# Reshaping a minibinder for the repressor SdpR

The target was the transcriptional repressor SdpR from Nitrososphaeraceae: MTGSLWKALAEDNRRRILLLLREHEMYPTEIAKHFDTTLAAVSTNLRILKDADLIKETREGQKKRYSINPKTTMEIKDFFDKMWGQSLEDLKVFVEEKSNKEKEKK

The starting design was a 94-residue minibinder: SVTDADIEALAIALMDIFSPDPEVRKEGMRRYSRLLAKLLLEQIESSGDSLEEARRKIFARMKDYAKKNPAKLRAHPEDPDTFKQFQAALRMMQ

The site spanned two helical regions of the target. Binder helix 5 lay against target W6, K7, L9, A10 and R15 and reached F80, while helix 1 met target W6 and F79. Binder helices 2 and 3 followed the target from M83 and W84 to K98.

All structures and binding outcomes described here were computed, not measured. Each variant was made from, and compared with, the best design so far, called the parent sequence. Mutations always refer to the binder.

## 1. E27→A

E27→A was predicted to be harmless but no improvement, so the parent sequence stayed. Neither glutamate nor alanine at this helix 2 position kept contact with the target, which probably explains why removing the charge mattered little.

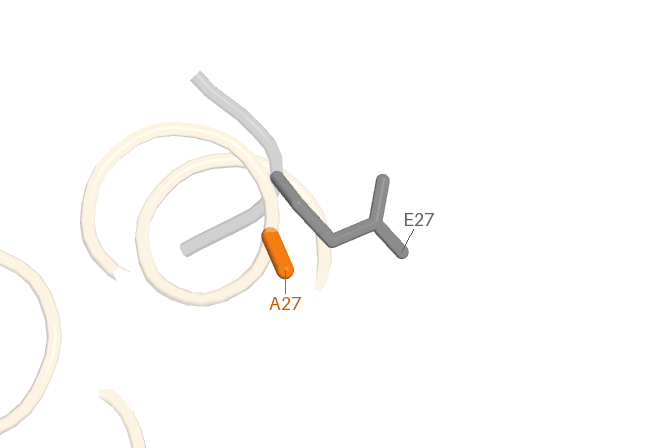
E27→A, with the old side chain gray and the new one orange; target residues, blue in close-ups, were too distant to draw. The close-ups each come from a single predicted structure, whose polar contacts are dashed; only those that persist from model to model count as bonds in the text.

## 2. L41→K/L51→R/A89→W

This variant scored far below the parent sequence. Binder L41 had rested against target L91 and V95, L51 against target W84 and L88, and A89 against target W6 and F80. The mutant could not be placed reliably. Charges on hydrophobic surfaces or a bulky ring in place of alanine could each have been responsible.

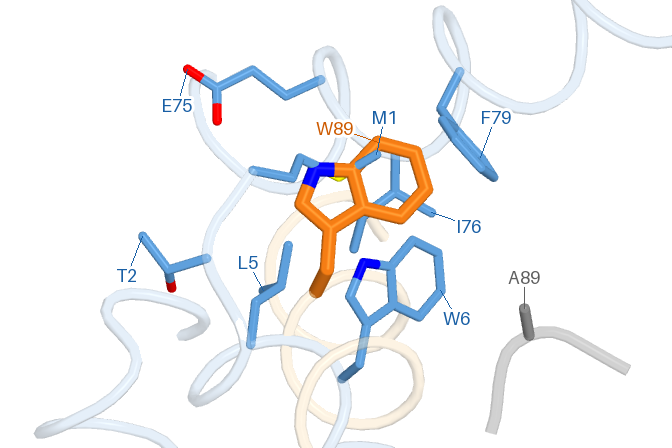
A89→W laid onto the earlier design's pose, near target W6, I76 and F79.

## 3. F18→Y/D81→K/Q85→D

Computed binding went down sharply with F18→Y/D81→K/Q85→D. Binder F18 had touched target W6 and F79, Q85 had met the same tryptophan, and D81 had formed a salt bridge with target K7. No dependable arrangement emerged afterward. Lysine facing lysine was a plausible cause, as was added polarity beside the aromatic rings.

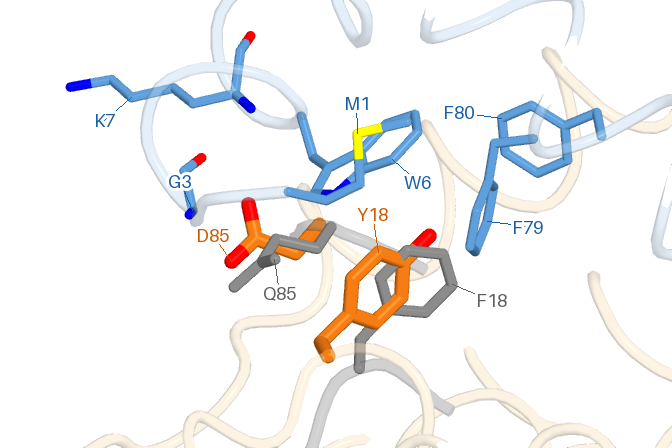
Q85→D and F18→Y, with target W6, K7, F79 and F80.

## 4. L51→K/R55→E/R91→T

These mutations together were predicted to be very harmful. In helix 3, L51 and R55 had both leaned on target W84, while binder R91 had paired with target D12. The new binding mode was uncertain. Lysine and glutamate may have covered the tryptophan poorly, but their effects could not be separated from the loss of the salt bridge.

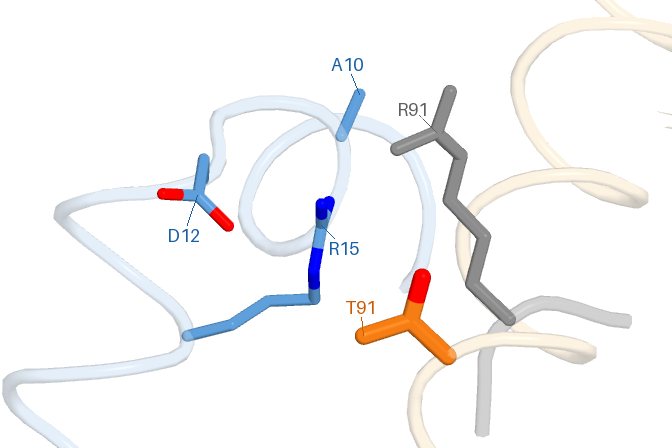
R91→T, with target A10, D12 and R15.

## 5. L14→V/M29→R/A37→F

By the score, L14→V/M29→R/A37→F was far inferior. Binder M29 had contacted target M83, which L14 only grazed, and A37 had nestled among target D90, L91 and F94. The modelled complex was too uncertain to read. Phenylalanine may have overfilled the alanine's space, or arginine may have suited the nonpolar methionine badly.

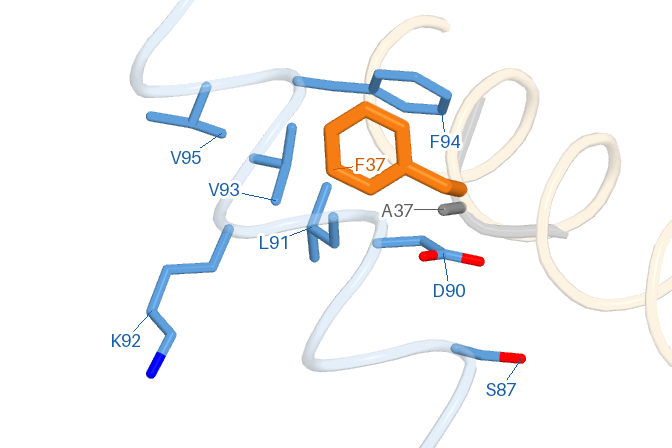
A37→F overlaid on the earlier design's pose, among target D90, L91 and F94.

## 6. A89→Y

With A89→Y alone, the design was predicted to bind much worse. Tyrosine still reached target W6 and F80 from helix 5, but other contacts disappeared: binder F18 left target F79, binder M29 left target M83, and binder S33 lost its hydrogen bond to the backbone of target S87. A large ring here probably wedged the surfaces apart.

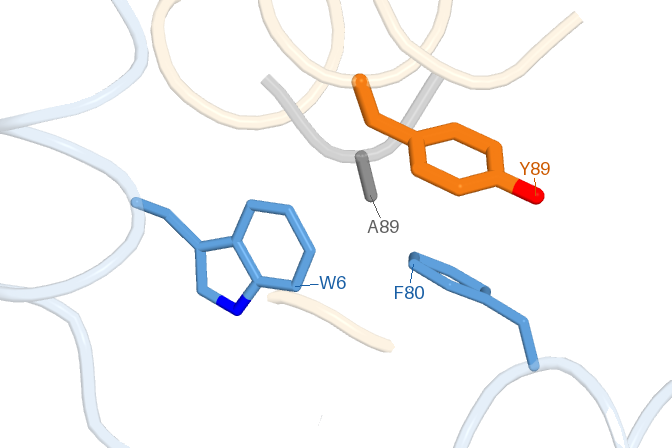
A89→Y, with target W6 and F80.

## 7. A88→G

A88→G scored above the starting design and became the parent sequence. In helix 5, alanine had pressed against target W6, L9 and A10, which glycine only brushed. Binder K84 gained contact with target K7 and A10, although binder A89 lost target F80. Removing a methyl group may have let the helix settle more comfortably, a reminder that a side chain in contact is not necessarily helping.

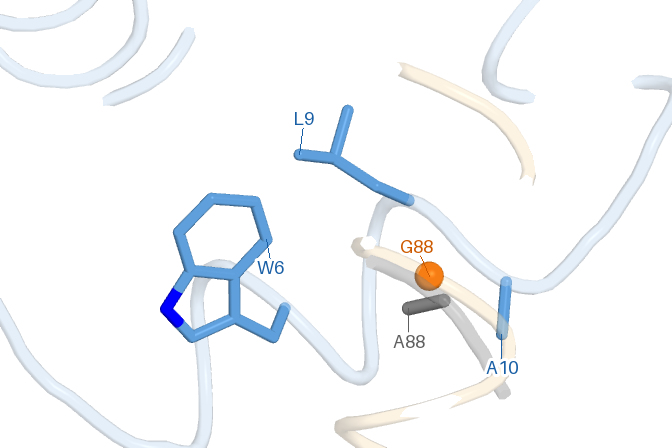
A88→G, with target W6, L9 and A10.

## 8. Y32→M/S33→R/Q87→M

Computed binding went down steeply for this variant. Binder S33 had hydrogen-bonded to target D90 and the backbone of target Q86 and S87. Arginine exchanged those bonds for salt bridges with target E89 and D90, and binder R34 lost its backbone bond to that aspartate. Binder M32 kept tyrosine's contact with target M83, while M87 lost a faint one with target A10. The new salt bridges apparently could not offset the combined losses.

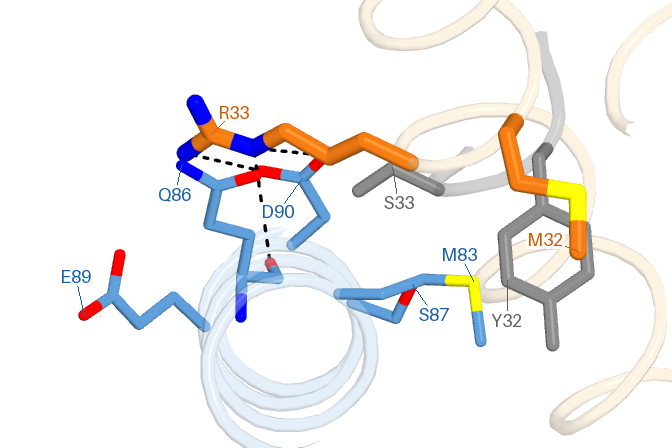
S33→R and Y32→M, with target M83, Q86, S87, E89 and D90.

## 9. S33→G

S33→G was predicted to be harmful. Glycine stayed loosely beside target Q86, S87 and D90 but made none of serine's hydrogen bonds. Because this mutation came alone, it suggested that the small hydroxyl group helped to locate helix 2, though glycine's flexibility may also have contributed.

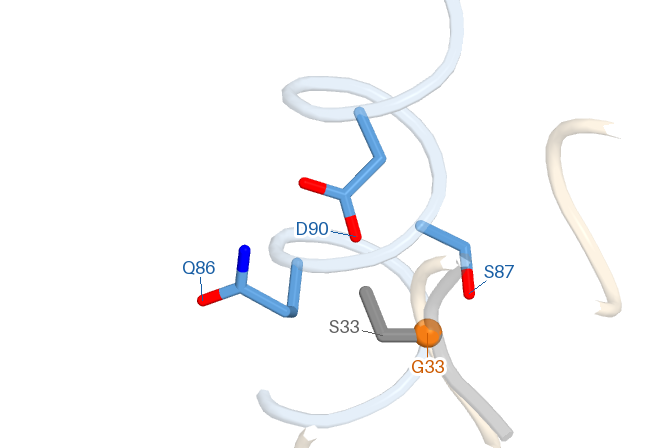
S33→G, with target Q86, S87 and D90.

## 10. F18→Y/K38→R/L40→M

F18→Y/K38→R/L40→M scored far below the parent sequence. All three original residues had touched target aromatics: F18 met W6 and F79, K38 met F94, and L40 met W84. The variant had no trustworthy placement. Its tyrosine hydroxyl, shared with variant 3, was a suspect on this nonpolar surface, but neither variant isolated it.

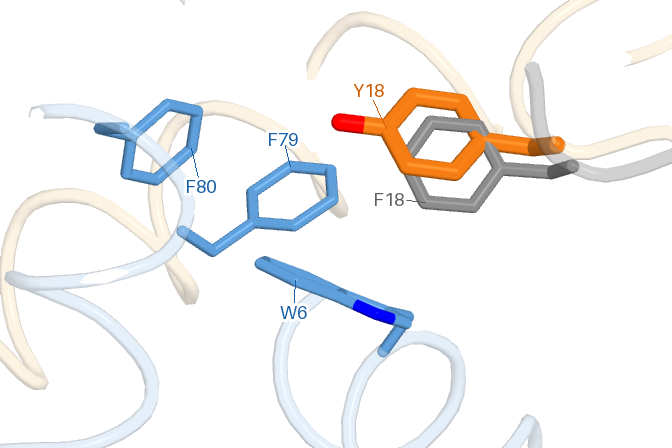
F18→Y laid onto the earlier design's pose, beside target W6, F79 and F80.

## 11. L14→F/S46→D/R91→G

Computed binding went up with L14→F/S46→D/R91→G, and all three joined A88→G in the parent sequence. Binder R91 had bridged to target D12 but also sat close to the positive target R15. Glycine removed both the attraction and the repulsion. In helix 1, position 14 traded a light touch on target M83 for light touches on F79 and F80, while position 46 remained off the interface.

Elsewhere, binder I17, Q87 and M92 gained contacts with target M83, A10 and W6, respectively. Charge relief and improved packing were both plausible, and no single mutation could be credited.

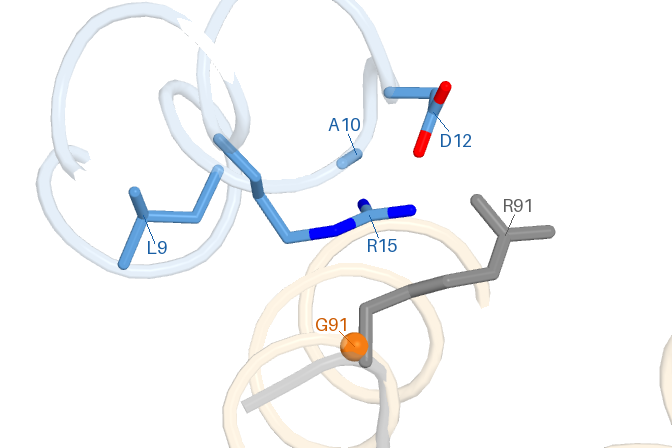
R91→G, with target L9, A10, D12 and R15.

## 12. F18→I

The single mutation F18→I was far inferior by the score. Isoleucine kept contact with target W6 but no longer reached F79. Being hydrophobic was evidently not enough: the longer, flat phenyl ring probably spanned the two target aromatics in a way that a branched side chain could not.

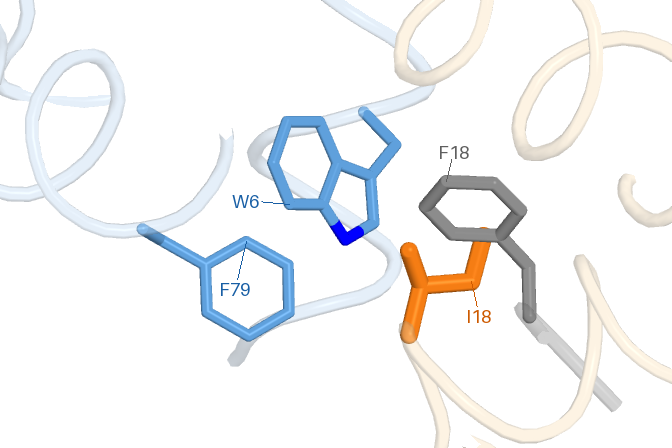
F18→I, with target W6 and F79.

## 13. L36→F/G88→A/G91→Q

This combination was predicted to bind much worse. Binder F36 retained leucine's contacts with target W84 and S87. Where the glycines had hardly touched, binder A88 pressed on target W6, L9 and A10, and Q91 on target R15. However, binder K84 lost target K7 and binder Q85 lost target G3. The added bulk may have unseated helix 5, consistent with variant 7, although F36 could have shared the blame.

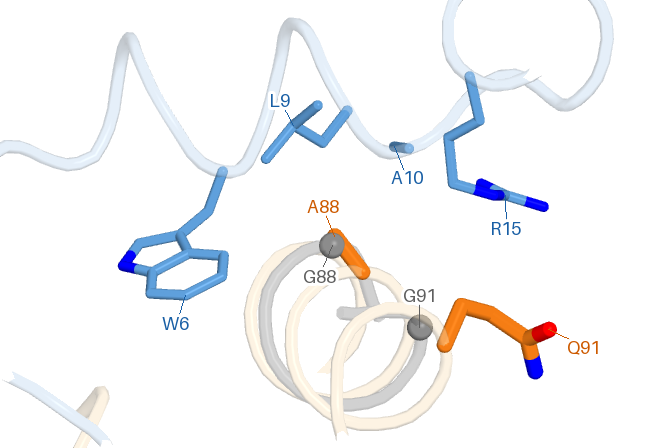
G88→A and G91→Q, with target W6, L9, A10 and R15.

## 14. F59→Y/D81→Y/Q87→L

F59→Y/D81→Y/Q87→L was predicted to be strongly harmful. Binder Y81 lay against target W6, giving up aspartate's salt bridge with target K7. Binder L87 lost glutamine's contact with target A10, and position 59 stayed out of contact. The binder shifted, and its S33 lost hydrogen bonds to the target backbone. Removing the charge pair may have helped release it from its position.

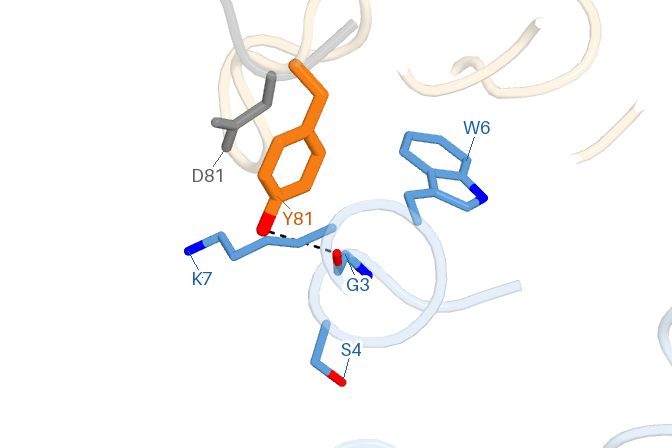
D81→Y, with target G3, S4, W6 and K7.

## 15. F14→I/D81→E/M92→F

The variant scored far below the parent sequence. Binder E81 preserved the salt bridge with target K7, and I14 contacted target M83 instead of grazing F79 and F80. Binder M92 had fitted among target W6, L9, R15, I76 and F80, whereas phenylalanine missed W6 and I76. A rigid ring may have followed this pocket less well than flexible methionine, though it was not tested alone.

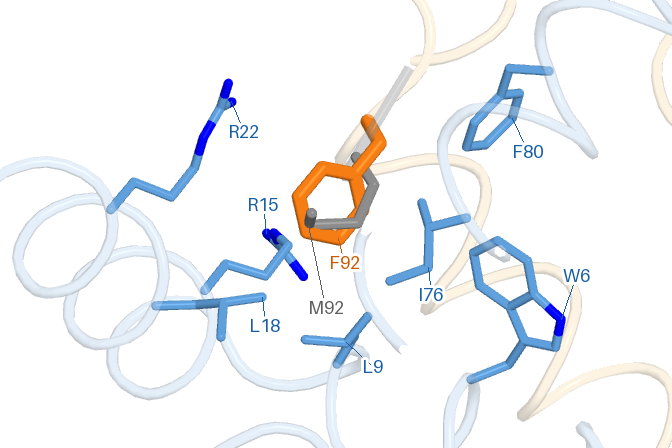
M92→F, with target W6, L9, R15, I76 and F80.

## 16. A37→V/Q85→E/M93→K

With A37→V/Q85→E/M93→K, computed binding went far down. Binder A37 had sat against target D90, L91 and F94, Q85 against target G3, W6 and K7, and M93 against target F80. No reliable complex was obtained. Possible causes included crowding by branched valine and the new charges beside aromatic rings.

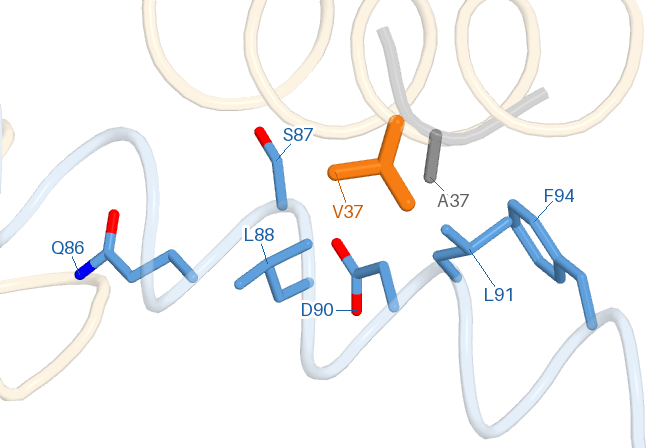
A37→V overlaid on the earlier design's pose, near target S87, D90, L91 and F94.

## 17. I17→S/L36→I/R55→Y

By the score, this trio was greatly inferior. Binder S17 lost isoleucine's contacts with target F79 and M83, and I36 kept target S87 but lost W84. Binder Y55 touched that tryptophan, as arginine had, and added target S87, while binder S33 lost some hydrogen bonds. Thinner hydrophobic coverage from helices 1 and 2 probably outweighed any gain.

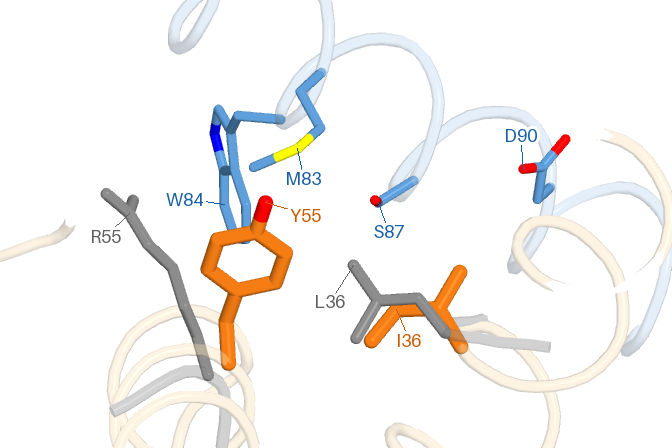
R55→Y and L36→I, with target M83, W84, S87 and D90.

## 18. F18→S/K38→I/F59→I

A design carrying F18→S/K38→I/F59→I was predicted to bind far worse. Position 18 lost target W6 and F79, position 38 lost target F94, and the binder moved on the target. Position 59 had no lasting target contact before or after. The result fitted a need for phenylalanine at 18, though the other mutations may have added to the damage.

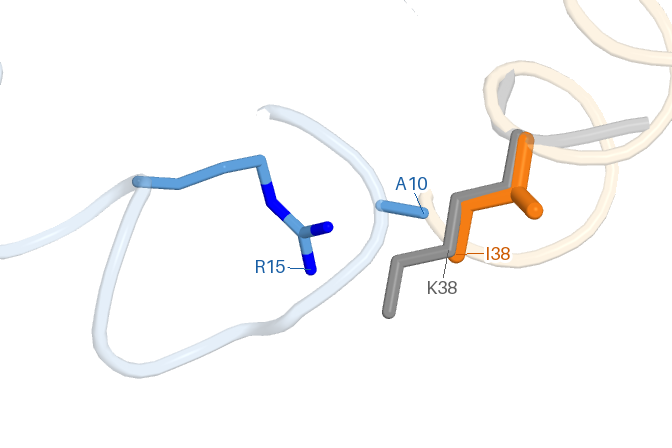
K38→I, with the old binder laid onto the new pose and target A10 and R15 drawn.

## 19. A37→G

A37→G scored about level with the parent sequence and was not kept. Alanine's packing against target D90, L91 and F94 gave way to light touches on target S87, L91 and F94. Binder S33 lost its backbone hydrogen bond to target S87, but binder L40 gained target L91, perhaps in compensation.

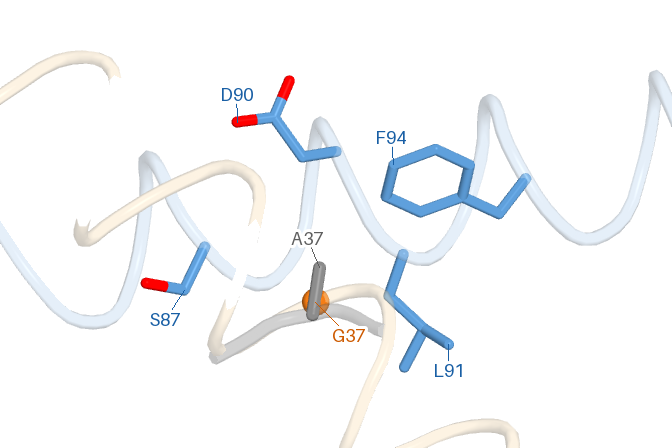
A37→G, with target S87, D90, L91 and F94.

## The final design

The best design was variant 11, carrying L14→F/S46→D/A88→G/R91→G. It scored far above the start, and its interface was predicted with confidence.

Its sequence was: SVTDADIEALAIAFMDIFSPDPEVRKEGMRRYSRLLAKLLLEQIEDSGDSLEEARRKIFARMKDYAKKNPAKLRAHPEDPDTFKQFQGALGMMQ

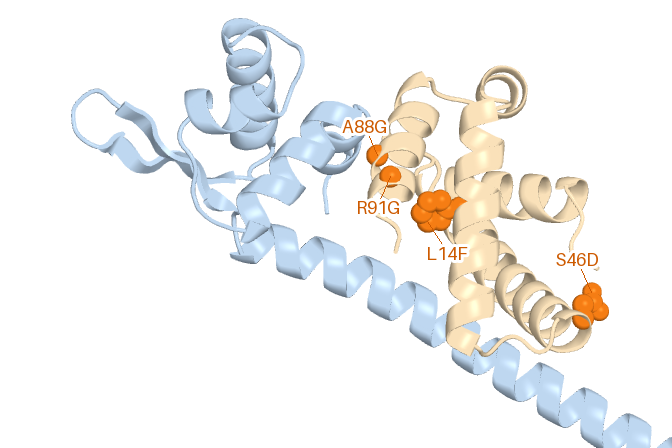
The final complex, with the target pale blue, the binder pale orange and side chains that differ from the start as orange spheres.

## What SdpR wants from a binder

The predictions favored close-fitting hydrophobic cover for the target's aromatic residues. The clearest case was binder F18, spanning target W6 and F79. Evidence from combined mutations also supported isoleucine at binder 17, flexible methionine at 92, and leucines at 36, 40, 41 and 51 along target W84, L88, L91 and V95.

They favored small side chains where helices approached closely: glycine at binder 88, alanine at 89, and alanine or glycine at 37. Glycine at binder 91, beside target R15, was favored only as part of a group.

Among polar contacts, they favored serine at binder 33 for hydrogen bonds with target Q86, S87 and D90 and, less certainly, aspartate at binder 81 opposite target K7.

The changes to avoid, by these predictions, were replacing binder F18 or S33, placing a large ring at 89 and, more tentatively, enlarging position 37 or putting new charges against the target's hydrophobic patches.